Side-chain replacements in a minibinder against Coxiella RecX

A protein surface that mixes charged and nonpolar groups poses a double problem: a binder must cover the nonpolar atoms while compensating any charges that it removes from water. The site considered here, on the regulatory protein RecX from Coxiella, was of this kind, a largely helical surface with arginines lying among aliphatic and aromatic side chains.

Target sequence: MTDLRNRAISFLARREHSQEELKRKLVTRGYKLPEIETELASLAREGLQSDERYAEAYVRQRIESGFGRRRIIAELQQRGIENSLIQQYLPRDESFWFETLSSVWKNKYGYQSVKGKPSANQVRFLLQRGFDLEQIYKLFKKNE

The starting design was a 79-residue minibinder that met the target through two helices, with a loop between them.

Starting sequence: GKLTPQERENQRPMGMLSLALSITEEEMEIKKAKTEARIENGEDLDKPEADGASPATDYKYNAELKADILQAMQDILNQ

Structure prediction before any mutation:
Amino acid sequence: MTDLRNRAISFLARREHSQEELKRKLVTRGYKLPEIETELASLAREGLQSDERYAEAYVRQRIESGFGRRRIIAELQQRGIENSLIQQYLPRDESFWFETLSSVWKNKYGYQSVKGKPSANQVRFLLQRGFDLEQIYKLFKKNE
Amino acid sequence: GKLTPQERENQRPMGMLSLALSITEEEMEIKKAKTEARIENGEDLDKPEADGASPATDYKYNAELKADILQAMQDILNQ
């Protein structure tokens, strides 16, 4: 109990964690699931753990790292964040995501001309970063 | 045969969707092969140290992307 709590606090001291992520780490360390669930509920009530703060920070960090909307949603879902929290913190503005896409593209490829056909390597990179295909198409069409 | 204006407009987005589908299917095979190799090496697939990246997340992302691409193609064909 005290050892479990100290371990959980040690993880949280390094960065925010979702409840699901913290649970998986503690299961891996050999703690029993009922004890984990009790302690995580207590840490959440105390405000030491917060899915809301985790989601906000995760979205901000991933956008800064050049990831798109689709990738961020998938990553947060894998980390147990409810869709309502994802929708709360994920920017909804289409122009925001297009500007992010444009910046990532320019940083990776410079001001290269797209000569009427999308480059497969560029499409692959942007899709794997999680940008919307419709916006990737718009980007290439705009820069023909 | 002449294409209608709508059919002509559909050719470019359909071409992009076809390219994206091919890319996504290739990525799914790559992620599947990497996952299989990690299992053979005894690696923990749920290990939390990757910066947002895990074989399960990567495969699931691409599977959902594929489904959305196929739906978008179907939507164009239903116009």

All structures and binding effects were computed, and none was measured. Each variant was made from the best design so far, called the template, and compared with it. Residues of the target are identified as such, and all others belong to the binder.

1. With E27→D + Y61→L + E64→F, the predicted association with the target deteriorated sharply. In the template, E27 on helix 1 formed a salt bridge with target R124. Y61 on helix 2 lay against target R70, R71, A74 and G130 and hydrogen-bonded to the backbone of target L127, whereas E64 only grazed target R70. The variant could not be placed reliably. A shortened acid or the missing phenol ring might have been responsible, but the effects could not be separated.

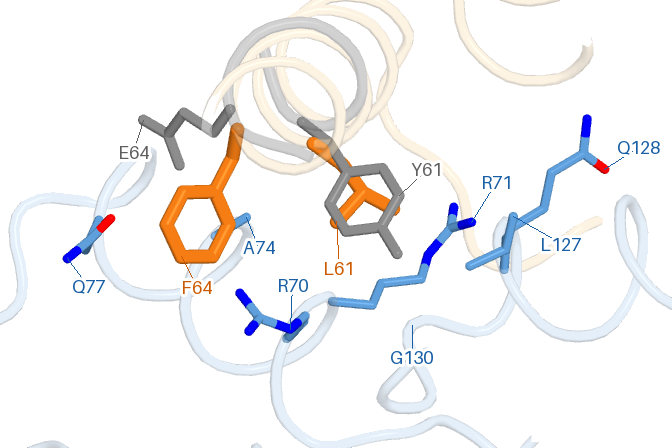
Y61→L and E64→F near target R70, R71, A74 and L127, with old side chains in gray, new ones in orange and target residues in blue. These views use one predicted model apiece and draw its polar contacts as dashes; the text counts only contacts that most of the models share.

2. The E27→N variant, set against the template, was predicted to bind far more weakly. E27 had rested on target R124 and Q128 while pairing with the arginine's charge, and without it no dependable complex emerged. Asparagine is neutral and one methylene shorter, so the position probably needed charge, reach or both.

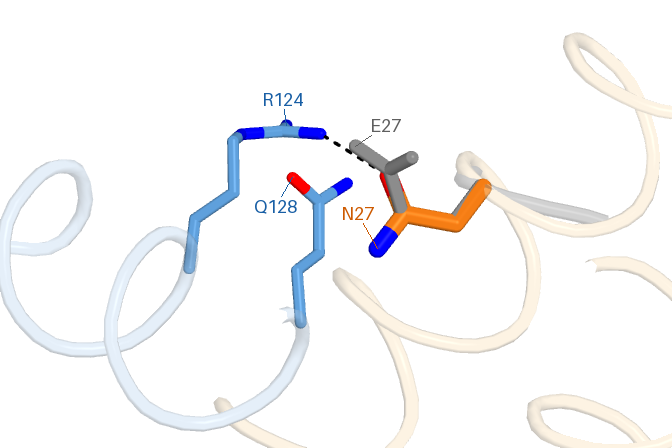
E27→N beside target R124 and Q128.

3. The I23→W variant showed greatly reduced binding in the prediction. I23, on helix 1, had fitted against target A120, V123 and R124, but the variant had no well-defined placement. The indole was probably too bulky for a spot where binder and target helices met closely.

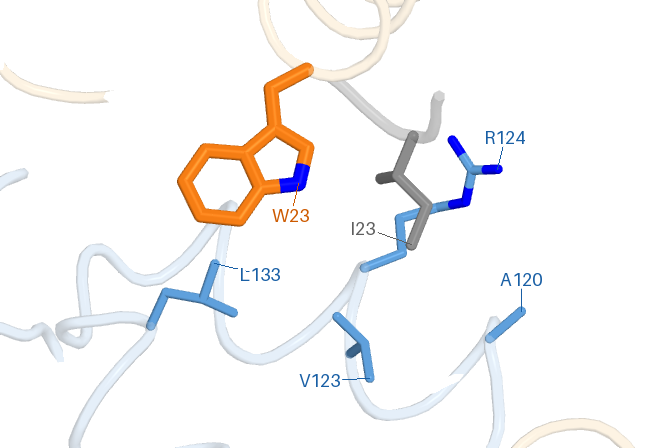
I23→W, superimposed on the template's pose, with target A120, V123, R124 and L133.

4. With I23→R, the modelled association again deteriorated severely, and no trustworthy arrangement was found. Arginine would have brought a long, positive side chain to target A120 and V123, directly beside target R124. Crowding and charge repulsion were both plausible causes.

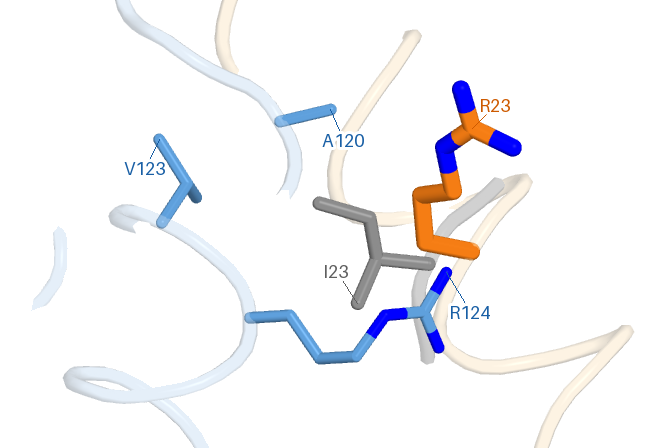
I23→R, overlaid on the template's pose, with target A120, V123 and R124.

5. The D68→E variant was computed to bind far more weakly than the template. Either acid at this helix 2 position formed a salt bridge with target R70, but with glutamate the binder shifted. M16 lost its packing against target F140, as did E27 against target R124. The extra methylene apparently preserved the ion pair at the expense of the fit elsewhere.

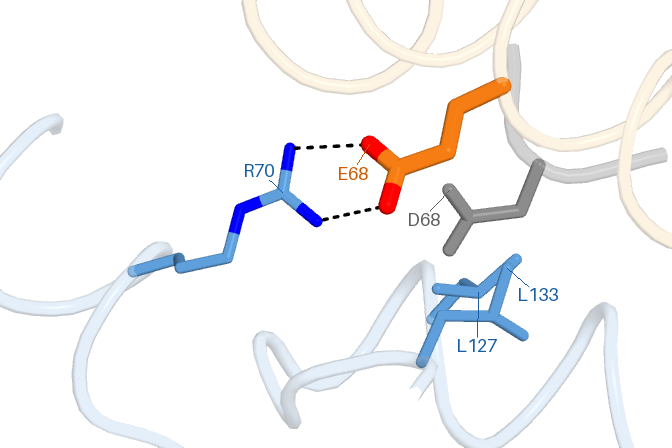
D68→E near target R70, L127 and L133, with the old binder superimposed on the new pose.

6. The P13→K variant showed improved predicted binding. Proline on helix 1 had scarcely reached target Y137, whereas lysine lay against it. One turn away, E9 gained packing and a hydrogen bond with that tyrosine, as well as a salt bridge with target K141. Lysine offers a run of methylenes and restores the backbone NH that proline lacks, so both direct contact and a more regular helix may have helped. This variant became the template.

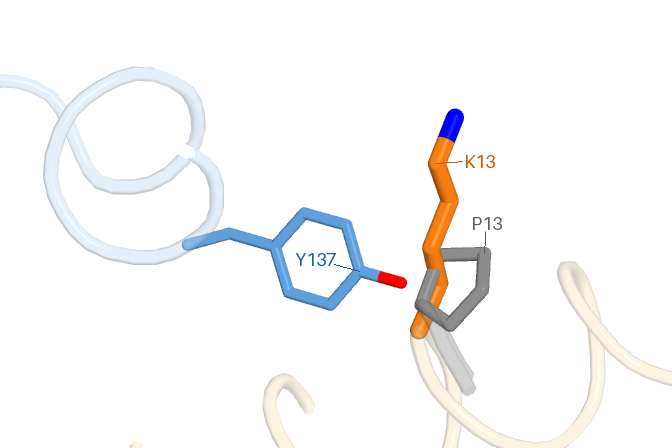
P13→K beside target Y137.

7. With A20→V, the predicted association deteriorated greatly. Alanine on helix 1 had sat against target L133, but valine met target A120, V123 and R124 instead. Although M16 and Y61 picked up contacts, E9 lost its hold on target Y137 and K141. The branched side chain seemed to change how the helix was seated, and the new contacts did not make up for this.

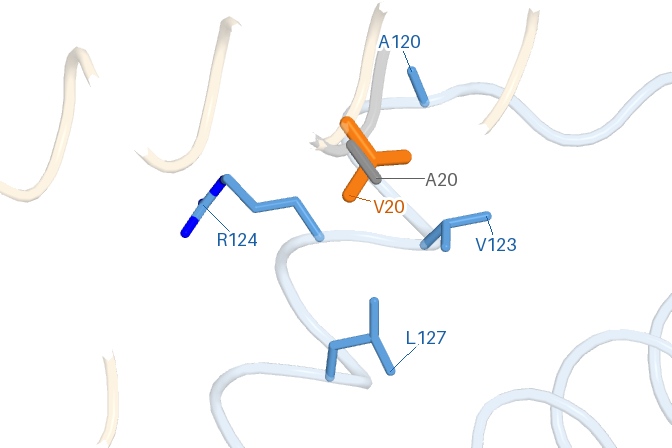
A20→V among target A120, V123, R124 and L127, with the old binder overlaid on the new pose.

8. The M16→K + E27→Q + T57→S variant was expected to bind far more weakly than the template, and its position on the target was unresolved. M16 had occupied a hydrophobic patch formed by target V123, L133, Y137 and F140, where burying a lysine would be costly. Glutamine removed the charge facing target R124, and serine lacked the methyl group of T57, a residue that had touched target E75. Any of these could have contributed.

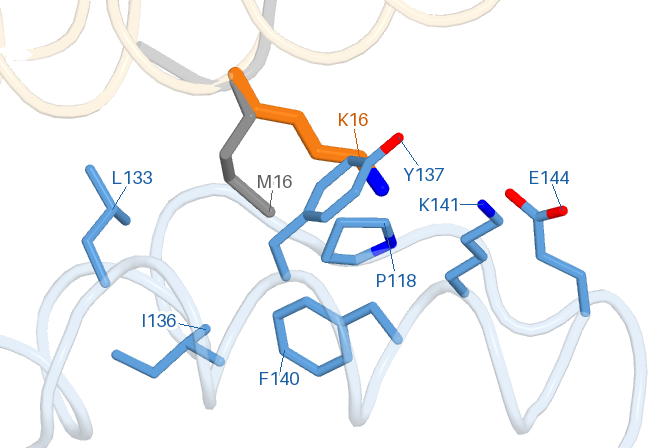
M16→K, superimposed on the template's pose, near target L133, I136, Y137 and F140.

9. The K13→A + D58→S + L65→F variant showed much reduced binding in the model. A13 hardly reached target Y137, and S58 on helix 2 gave up the salt bridge with target R71. F65 extended beyond leucine's partner, target L127, to target R70 and L133. New hydrogen bonds formed to target Q78, but Y61 lost its bond to the backbone of target L127. The larger ring may have disturbed helix 2, although no single replacement could be blamed.

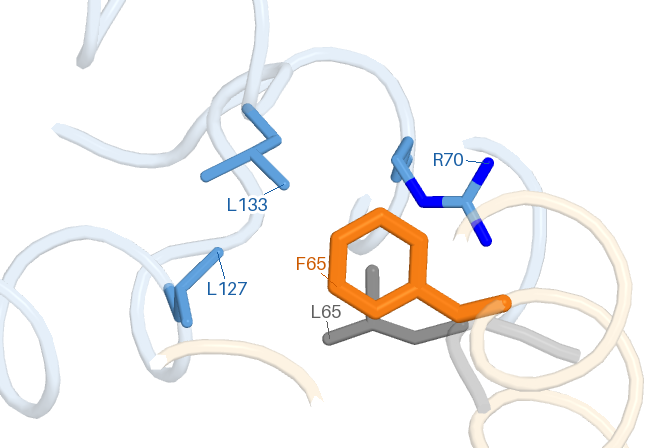
L65→F with target R70, L127 and L133.

10. With E9→Y + L17→F + I23→Q, all on helix 1, the predicted association held about level. Y9 still lay on target Y137 but lacked glutamate's hydrogen bond and salt bridge, while F17 made fuller contact with target L133. Q23 rested on target A120 and R124 and hydrogen-bonded to the latter. Gains and losses may have cancelled, and a polar residue of moderate size was tolerated at position 23, at least in this company. The template was retained.

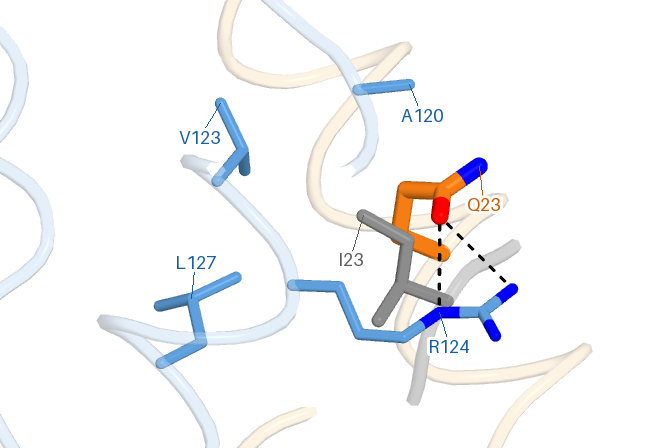
I23→Q among target A120, V123, R124 and L127.

11. The I23→W + N62→S + E64→Y variant was predicted to bind far more weakly than the template and gave no credible complex. On helix 2, N62 had hydrogen-bonded to target Q128, while E64 had only skirted target R70 and Q77. Tryptophan at position 23 had been very damaging alone in variant 3, so little could be inferred about the other replacements.

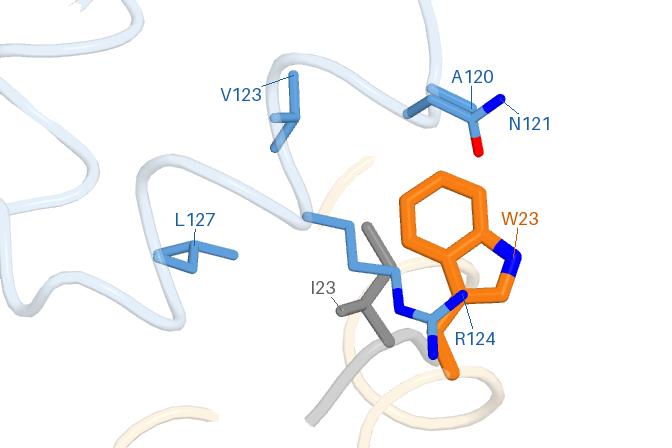
I23→W near target A120, N121, V123, R124 and L127.

12. The A56→G variant showed essentially unchanged predicted binding. Alanine on helix 2 had merely brushed target Q78, and glycine made no persistent contact. Elsewhere, L17 gained packing with target L133 and E27 lost packing with target R124. The methyl group appeared dispensable, and the replacement was not kept.

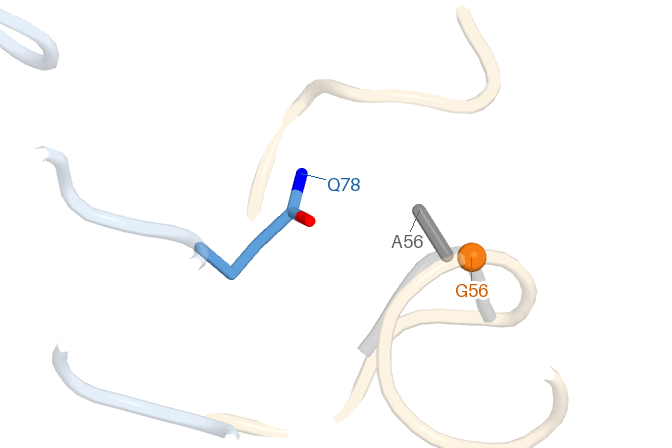
A56→G beside target Q78.

13. With A56→V, the computed association likewise held, and the template stayed. Valine made the same glancing contact with target Q78 as alanine, while E27 again lost its packing against target R124. Tolerance of both a smaller and a larger residue suggested that position 56 was peripheral.

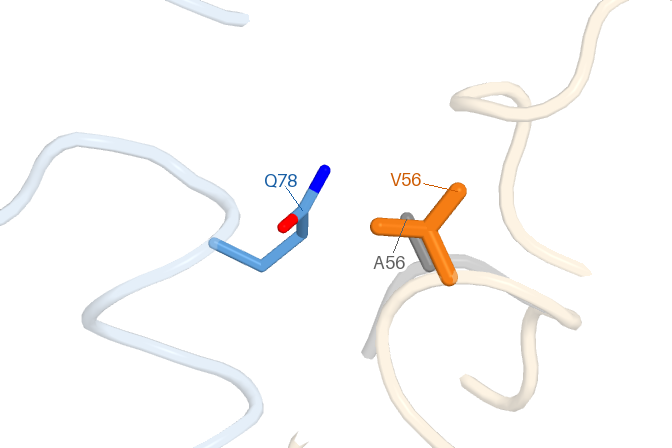
A56→V beside target Q78.

14. The R12→L + M16→Y + T24→M variant and the template were predicted to bind about equally. Leucine forfeited the salt bridge from R12 to target E144. Y16 lay against target L133, I136 and Y137 and hydrogen-bonded to the backbone of the first, while M24 settled onto target L127, which threonine had only approached. These helix 1 changes may have offset one another. None was carried forward, but position 16 evidently had room for a ring.

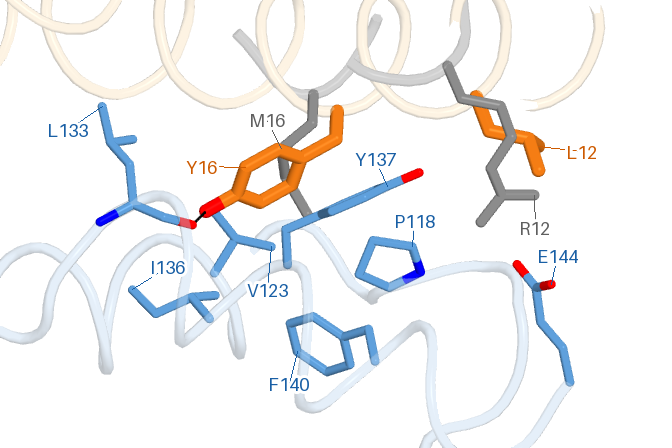
M16→Y and R12→L near target L133, I136, Y137, F140 and E144.

15. The E27→N variant, now made on the template containing K13, showed reduced binding in the prediction. This time a complex could be modelled. Asparagine only just reached target R124 and Q128, losing both the packing and the salt bridge made by glutamate. This supported the earlier inference that a long acidic side chain suited the position.

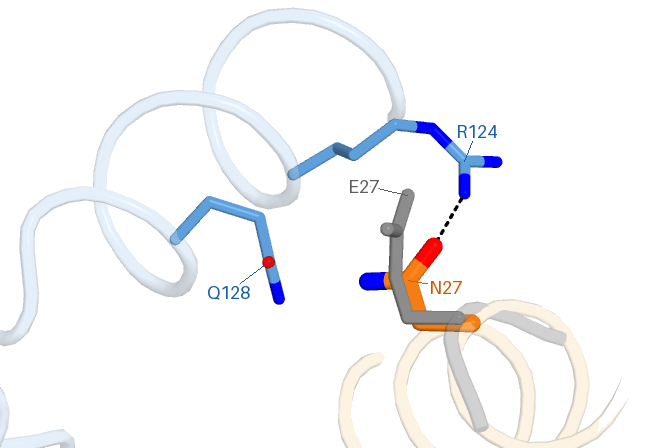
E27→N with target R124 and Q128.

16. With M16→F + A53→G + A56→V, the predicted association improved. F16 kept methionine's contacts with target V123, L133 and Y137 and met target I136 in place of F140. Nearby, K13 gained a salt bridge with target E134. G53 in the loop only grazed target R71 and E75, and V56 made no lasting contact. Since A56→V had been neutral alone, aromatic packing or greater loop freedom was the likelier cause, though neither was isolated. All three replacements entered the template.

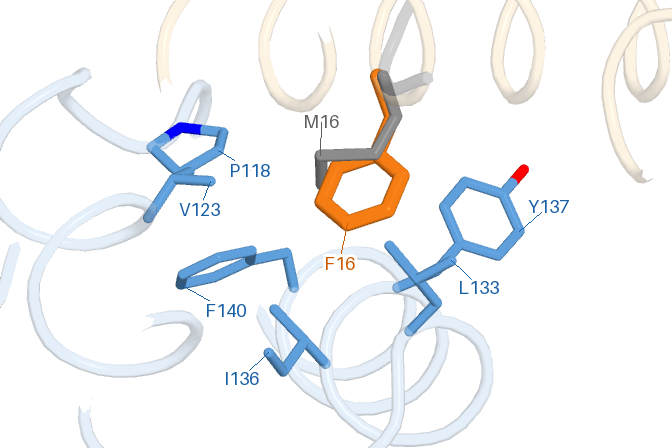
M16→F among target V123, L133, I136, Y137 and F140.

17. The R12→F + K13→A + F16→M variant was computed to bind more weakly than the template. F12 and A13 both touched target Y137, but the salt bridges from these positions to target E144 and E134 were gone. Methionine still spread widely over the hydrophobic patch, reaching target P118 and F140 as well. The decline might have reflected the lost ion pairs, the lost ring at position 16, or both.

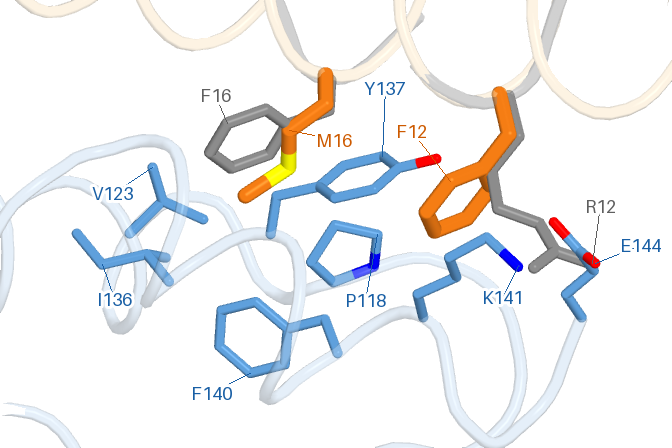
F16→M and R12→F near target V123, Y137, F140, K141 and E144.

18. The D58→M variant showed improved predicted binding and became the template. Aspartate had formed a salt bridge with target R71, whereas methionine lay against that residue, and the backbone of D51 in the loop gained a hydrogen bond to it. Arginine has a hydrocarbon stem as well as a charged tip. Methionine probably supplied nonpolar contact while the loop met the arginine's need for a polar partner.

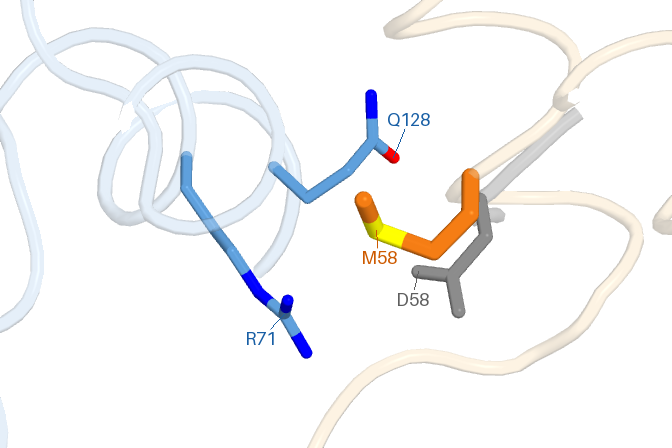
D58→M with target R71 and Q128.

The best design was variant 18, which carried P13→K + M16→F + A53→G + A56→V + D58→M. It was predicted to bind far better than the starting design, and its interface was modelled with confidence.

Final sequence: GKLTPQERENQRKMGFLSLALSITEEEMEIKKAKTEARIENGEDLDKPEADGGSPVTMYKYNAELKADILQAMQDILNQ

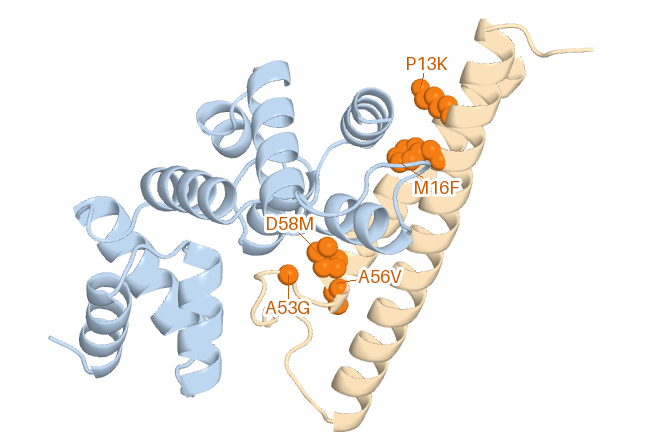
The final complex, with the target in pale blue, the binder in pale orange and the side chains that differ from the start as orange spheres.

On helix 1, the predictions favored a nonpolar middle flanked by charges. Phenylalanine at position 16 covered target V123, L133, I136, Y137 and F140 in the final model, supported by L17 and L19, with a small alanine at 20 and a medium-sized residue such as isoleucine at 23. At one end, E9, R12 and K13 paired with target K141, E144 and E134, respectively, while surrounding target Y137. At the other, E26 and E27 paired with target R124, and glutamate was clearly preferred to asparagine at 27.

On helix 2, the predictions favored methionine at 58 against target R71 and the shorter acid, aspartate, at 68 against target R70. Y61, N62 and L65 engaged target L127 and Q128, and the loop added polar contacts, although these were not tested individually. Position 56 tolerated glycine, alanine and valine. The changes to avoid, according to the predictions, were proline at 13, valine at 20, tryptophan or arginine at 23, a short neutral residue at 27 and a longer acid at 68. Evidence from combined replacements also argued, less firmly, against lysine at 16 and against removing both positive charges at 12 and 13.